# Antibody substitutions against UPF0237 protein ASJ35_04115

An arginine projected from a strand of the bacterial UPF0237 protein ASJ35_04115, a positive charge beside a patch of leucine, isoleucine and valine side chains. The binder facing this site was an antibody Fv, numbered here sequentially along each chain. All structures and binding effects were predicted by computation, and none was measured.

Target sequence: MEAVITVVGNDKVGILAQVCTACAEANVNVEEVTQRILRGTFAMIMLVDVSSCSMDFTAFAEKMKQKGDELGVDVRCTRQEIYDAMHRI

Starting antibody: VH: EVQLVESGGGLVQPGGSLRLSCAASGFTFSVAEMHWVRQAPGKGLEWVASILILFGLTSYADSVKGRFTISADTSKNTAYLQMNSLRAEDTAVYYCARVKQVIIGGYPNNFFDYWGQGTLVTVSS VL: DIQMTQSPSSLSASVGDRVTITCRASQSIGNNLAWYQQKPGSAPSLLIYSATTRASGVPSRFSGSRSGTDFTLTISSLQPEDFATYYCQQTDDSMRTTFGQGTKVEIK

Each candidate was built on the best design so far, called the template, and compared with it.

## Heavy-chain Ala32Ser

Heavy-chain Ala32Ser decreased predicted affinity. The CDR-H1 alanine had no steady target contact, yet with serine the complex could not be modelled confidently. The contacts left this unexplained, and the starting design remained the template.

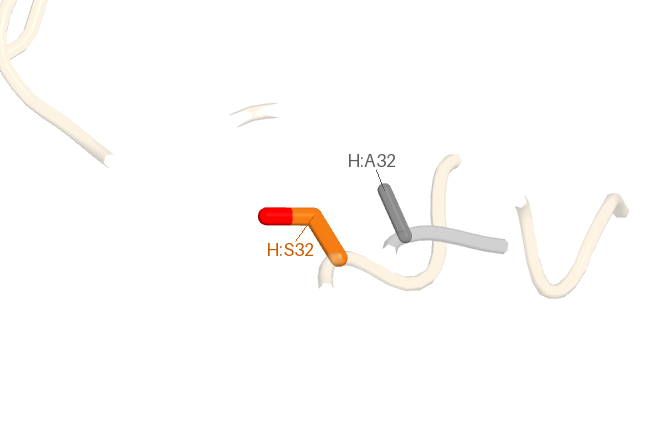
Heavy-chain Ala32Ser, with no target residue near enough to draw; close-ups show old side chains in gray, new ones in orange and target residues in blue. In every panel, a dashed line is a polar contact in that particular model; some don't hold up in repeat predictions, and the text doesn't count them.

## Heavy-chain Phe55Leu

Heavy-chain Phe55Leu was inferior by the score and was dropped. In CDR-H2, the phenylalanine had rested against target Leu38 and Ile45, whereas leucine yielded no reliable binding geometry. Both are hydrophobic, so the patch may have needed the ring's broad, flat surface.

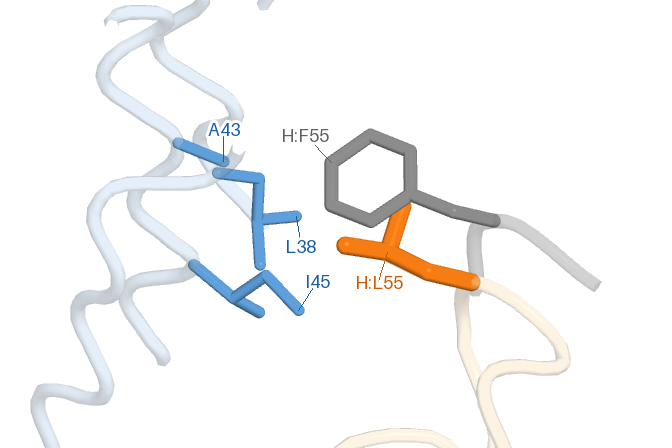
Heavy-chain Phe55Leu beside target Leu38, Ala43 and Ile45.

## Heavy-chain Leu57Asp/Val99Gln

With heavy-chain Leu57Asp/Val99Gln, predicted affinity increased, and this candidate became the template. Asp57 in CDR-H2 kept the leucine's packing against target Leu38 and added a salt bridge to target Arg39. In CDR-H3, Gln99 only grazed target Arg36, as valine had, while heavy-chain Ile103 gained contact with target Val33. The new charge pair was a plausible cause, but neither substitution was tested alone.

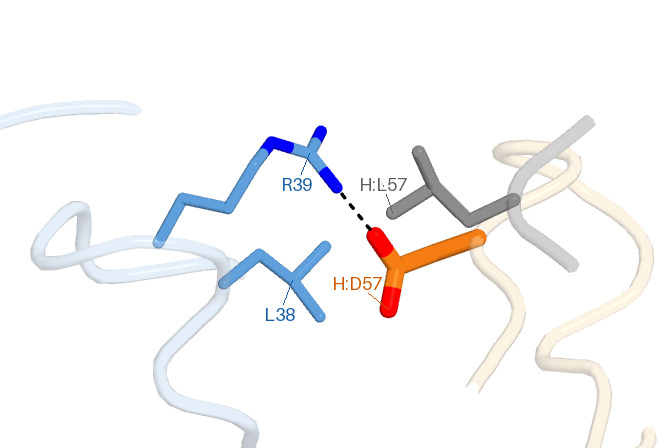
Heavy-chain Leu57Asp with target Leu38 and Arg39.

## Heavy-chain Val31Gly/Phe55Gln

Heavy-chain Val31Gly/Phe55Gln decreased predicted affinity sharply and was discarded. In the template, CDR-H1 Val31 touched target Val4 and Ile45, and Phe55 covered target Thr6, Val8, Leu38, Ala43 and Ile45. The candidate could not be placed with confidence. Removing one side chain and making the other polar probably stripped hydrophobic cover from the strands, though their separate costs were unknown.

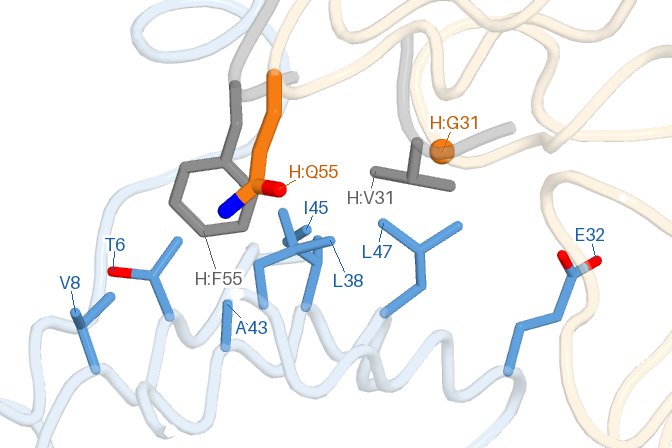
Heavy-chain Val31Gly/Phe55Gln among target Thr6, Val8, Leu38, Ile45 and their neighbours.

## Heavy-chain Gln101Leu

The heavy-chain Gln101Leu candidate was far inferior by the score, so glutamine stayed. This CDR-H3 residue had packed against target Thr34 and Gln35 and hydrogen-bonded to the Gln35 backbone. Leucine gave no dependable model of the complex. Its side chain cannot hydrogen-bond, which suggested that this stretch of strand needed a polar partner.

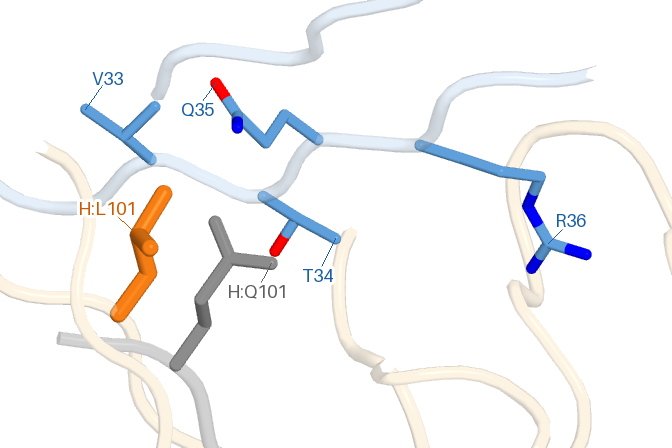
Heavy-chain Gln101Leu next to target Val33, Thr34, Gln35 and Arg36.

## Light-chain Ser94Thr

Light-chain Ser94Thr left predicted affinity essentially unchanged. Neither residue made lasting contact with the target from this CDR-L3 position, so the extra methyl group apparently had little to act on. The template kept serine.

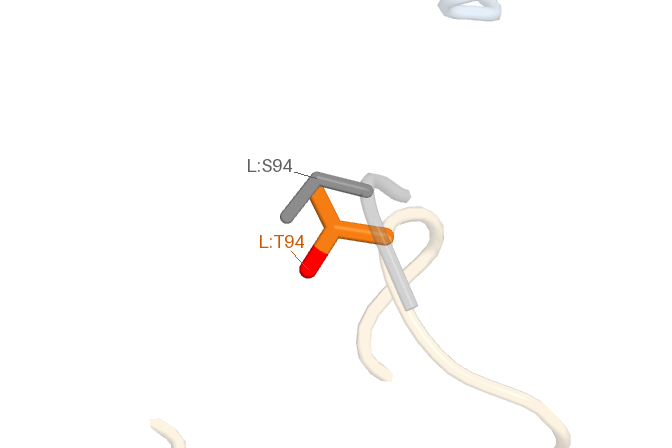
Light-chain Ser94Thr, with no target residue in drawing range.

## Heavy-chain Val31Leu

Predicted affinity decreased with heavy-chain Val31Leu, which was not retained. Leucine kept valine's contact with target Val4 but lost Ile45. Heavy-chain Thr28 and Leu52 also lost their packing on target Leu47 and Ile45, respectively, although light-chain Asp93 gained contact with target Arg36. Leucine branches farther from the backbone than valine, and that shape may have unsettled the neighbouring residues.

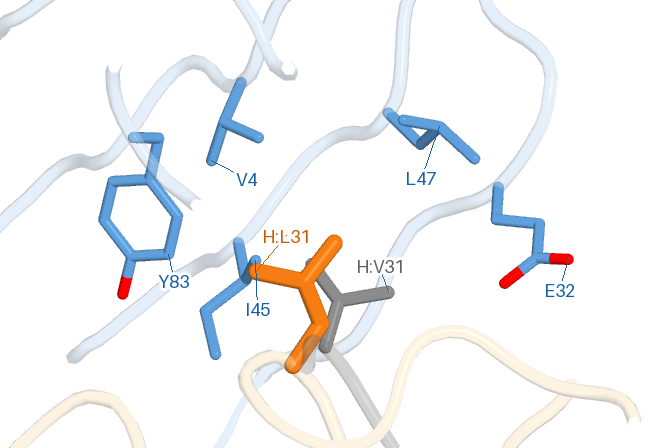
Heavy-chain Val31Leu near target Val4, Ile45 and Leu47.

## Heavy-chain Ser30Asn

Heavy-chain Ser30Asn was superior by the score and entered the template. The CDR-H1 serine had hydrogen-bonded to target Gln80 and touched Tyr83, both helical residues. Asparagine kept only the hydrogen bond. Its amide may have met Gln80 at a better angle, but the contacts alone did not account for the gain.

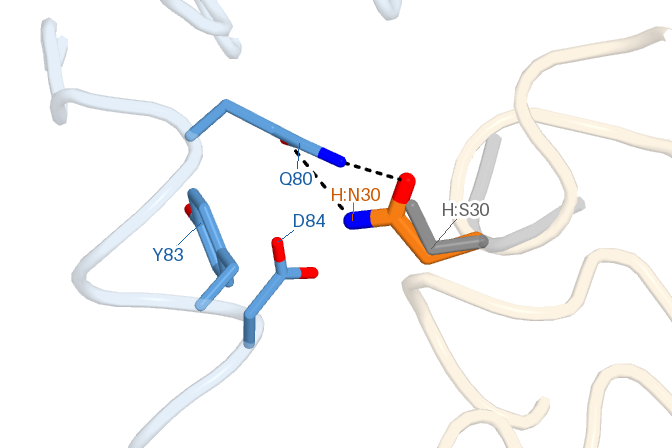
Heavy-chain Ser30Asn with target Gln80, Tyr83 and Asp84.

## Light-chain Thr91Asp

Light-chain Thr91Asp increased predicted affinity and was carried forward. Where threonine had made no stable contact, the CDR-L3 aspartate formed a salt bridge with target Arg36, which already paired with heavy-chain Glu33. A backbone hydrogen bond to Arg36 passed from light-chain Asp93 to Asp92, while Asp93 now packed against target Ile37 and bonded to it backbone to backbone. Arginine can engage two carboxylates at once, and the second probably helped seat the loop along the strand.

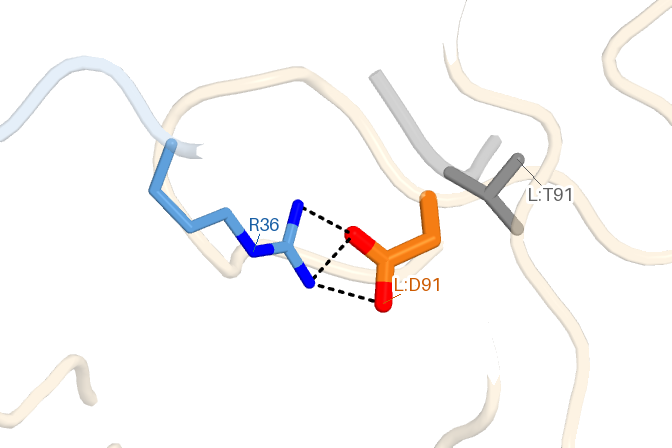
Light-chain Thr91Asp and target Arg36.

## Heavy-chain Ile103Val

Heavy-chain Ile103Val was about level with the template by the score and was not adopted. The CDR-H3 isoleucine reached target Leu16, Val33 and Gln35, while the shorter valine reached only Leu16. The two lost contacts seemed to contribute little.

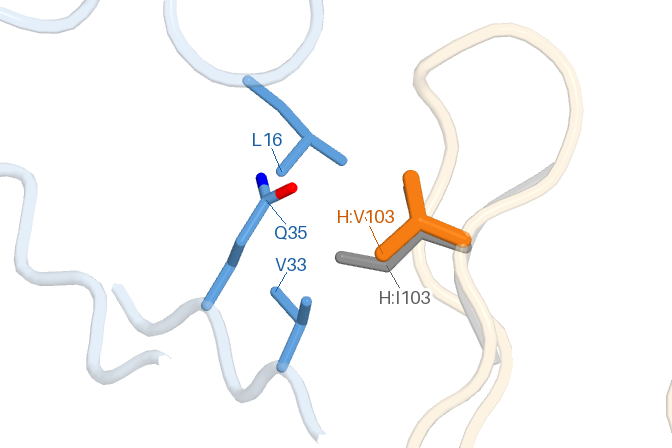
Heavy-chain Ile103Val beside target Leu16, Val33 and Gln35.

## Heavy-chain Asn30Trp/Leu54Ile

Heavy-chain Asn30Trp/Leu54Ile proved inferior by the score and was set aside. Tryptophan exchanged the hydrogen bond to target Gln80 for packing across Val4, Thr78, Arg79, Gln80 and Tyr83. In CDR-H2, Ile54 added target Val4 to the leucine's contacts with Ile45 and Tyr83, and heavy-chain Leu52 gained target Leu38.

However, heavy-chain Thr28 lost target Leu47, heavy-chain Val31 lost target Ile45, and heavy-chain framework Thr74 lost its hydrogen bond to target His87. The bulky ring may have displaced its neighbours, though the effects of the two substitutions could not be separated.

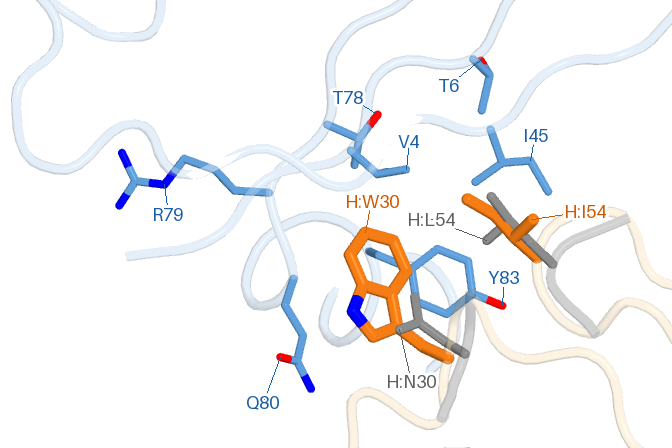
Heavy-chain Asn30Trp/Leu54Ile amid target Val4, Ile45, Gln80, Tyr83 and nearby residues.

## Heavy-chain Asn30Arg/Leu52Asp

A large decrease in predicted affinity followed heavy-chain Asn30Arg/Leu52Asp, and the template stood. Arg30 touched target Val4 and Gln80 without asparagine's hydrogen bond. In CDR-H2, Asp52 gave up leucine's packing on target Ile45 for a salt bridge to Arg36.

The antibody shifted on the target. Heavy-chain Gln101 gained a hydrogen bond to the target Ile37 backbone, and heavy-chain Ile103 reached target Arg36 and Ile37. Meanwhile heavy-chain Thr28, Phe55 and Asp57 lost target Leu47, Ile45 and Leu38, respectively. Either substitution could have been responsible, and the added salt bridge apparently did not repay the lost packing.

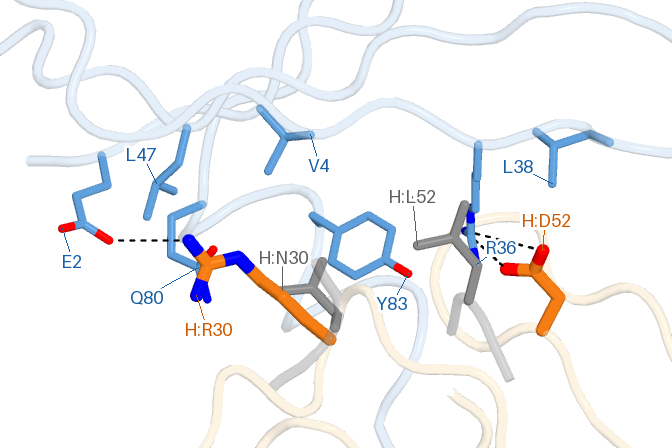
Heavy-chain Asn30Arg/Leu52Asp with target residues including Val4, Arg36, Leu38 and Gln80.

## Heavy-chain Leu52Ile

Heavy-chain Leu52Ile made no appreciable difference to predicted affinity, and leucine stayed. Isoleucine preserved the contact with target Ile45 and added Leu38. Either hydrophobic shape appeared to serve here.

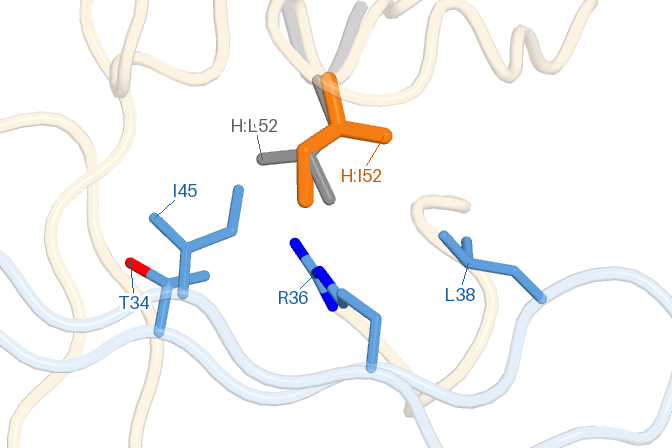
Heavy-chain Leu52Ile near target Thr34, Arg36, Leu38 and Ile45.

## Heavy-chain Glu33Thr

By the score, heavy-chain Glu33Thr was far inferior and was rejected. The CDR-H1 glutamate had formed a salt bridge with target Arg36, whereas the short, neutral threonine merely brushed Thr34 and Arg36. Heavy-chain Gln99 gained a hydrogen bond to the arginine, but this seemed a poor replacement for a charged partner.

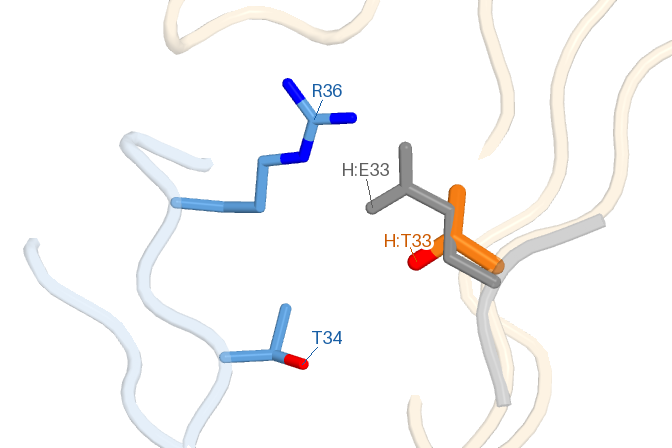
Heavy-chain Glu33Thr with target Thr34 and Arg36.

## Heavy-chain Val31Ile

Predicted affinity held roughly steady with heavy-chain Val31Ile, so the template kept valine. Both residues packed against target Val4, Ile45 and Leu47. Taken with the leucine result on an earlier template, this suggested that the position suited a side chain branched next to the backbone.

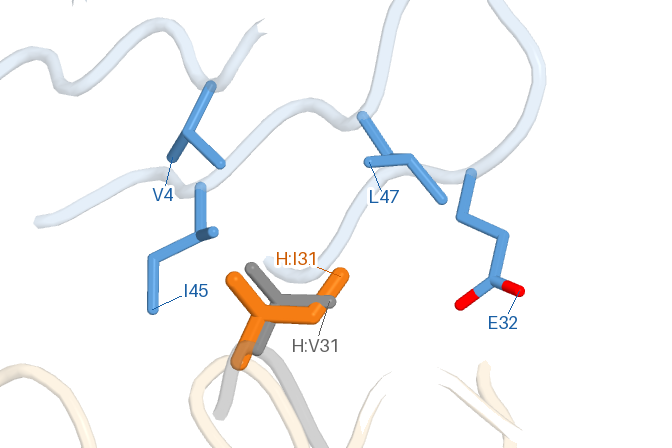
Heavy-chain Val31Ile beside target Val4, Glu32, Ile45 and Leu47.

## The final design

The best design combined heavy-chain Ser30Asn/Leu57Asp/Val99Gln with light-chain Thr91Asp. It was far superior to the start by the score, and its interface was modelled with confidence.

Final antibody: VH: EVQLVESGGGLVQPGGSLRLSCAASGFTFNVAEMHWVRQAPGKGLEWVASILILFGDTSYADSVKGRFTISADTSKNTAYLQMNSLRAEDTAVYYCARQKQVIIGGYPNNFFDYWGQGTLVTVSS VL: DIQMTQSPSSLSASVGDRVTITCRASQSIGNNLAWYQQKPGSAPSLLIYSATTRASGVPSRFSGSRSGTDFTLTISSLQPEDFATYYCQQDDDSMRTTFGQGTKVEIK

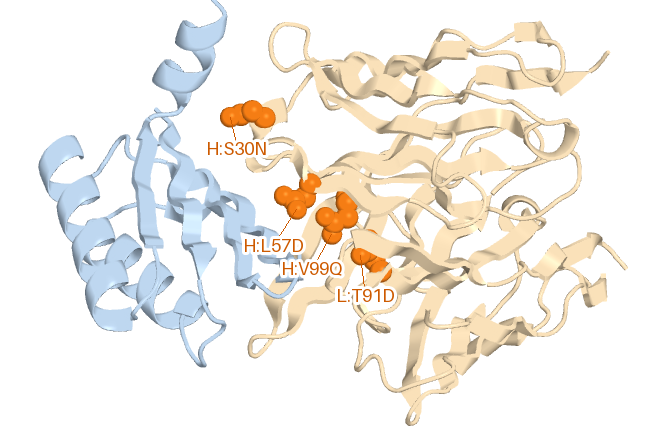
The final complex, with the target in pale blue, the antibody in pale orange and side chains that differ from the start as orange spheres.

## What the predictions favored

The predictions favored acidic partners for target Arg36, at heavy-chain 33 and light-chain 91. Heavy-chain Asp57 similarly paired with target Arg39, although its benefit was seen only together with Gln99.

Over the hydrophobic patch of target Val4, Leu38, Ile45 and Leu47, they favored heavy-chain phenylalanine at 55, valine or isoleucine at 31, and leucine or isoleucine at 52. Nearby, isoleucine and valine served about equally at heavy-chain 103, against target Leu16. The polar contacts suited amides: heavy-chain Gln101 for the target Gln35 backbone and heavy-chain Asn30 for target Gln80.

The predictions argued against losing the heavy-chain Glu33 charge, the Gln101 hydrogen bond or the Phe55 ring, and against leucine at heavy-chain 31 or serine at 32. Large residues at heavy-chain 30 and aspartate at 52 also fared poorly, though only in paired substitutions. In those candidates, new contacts did not make up for disturbing the existing packing on the strands.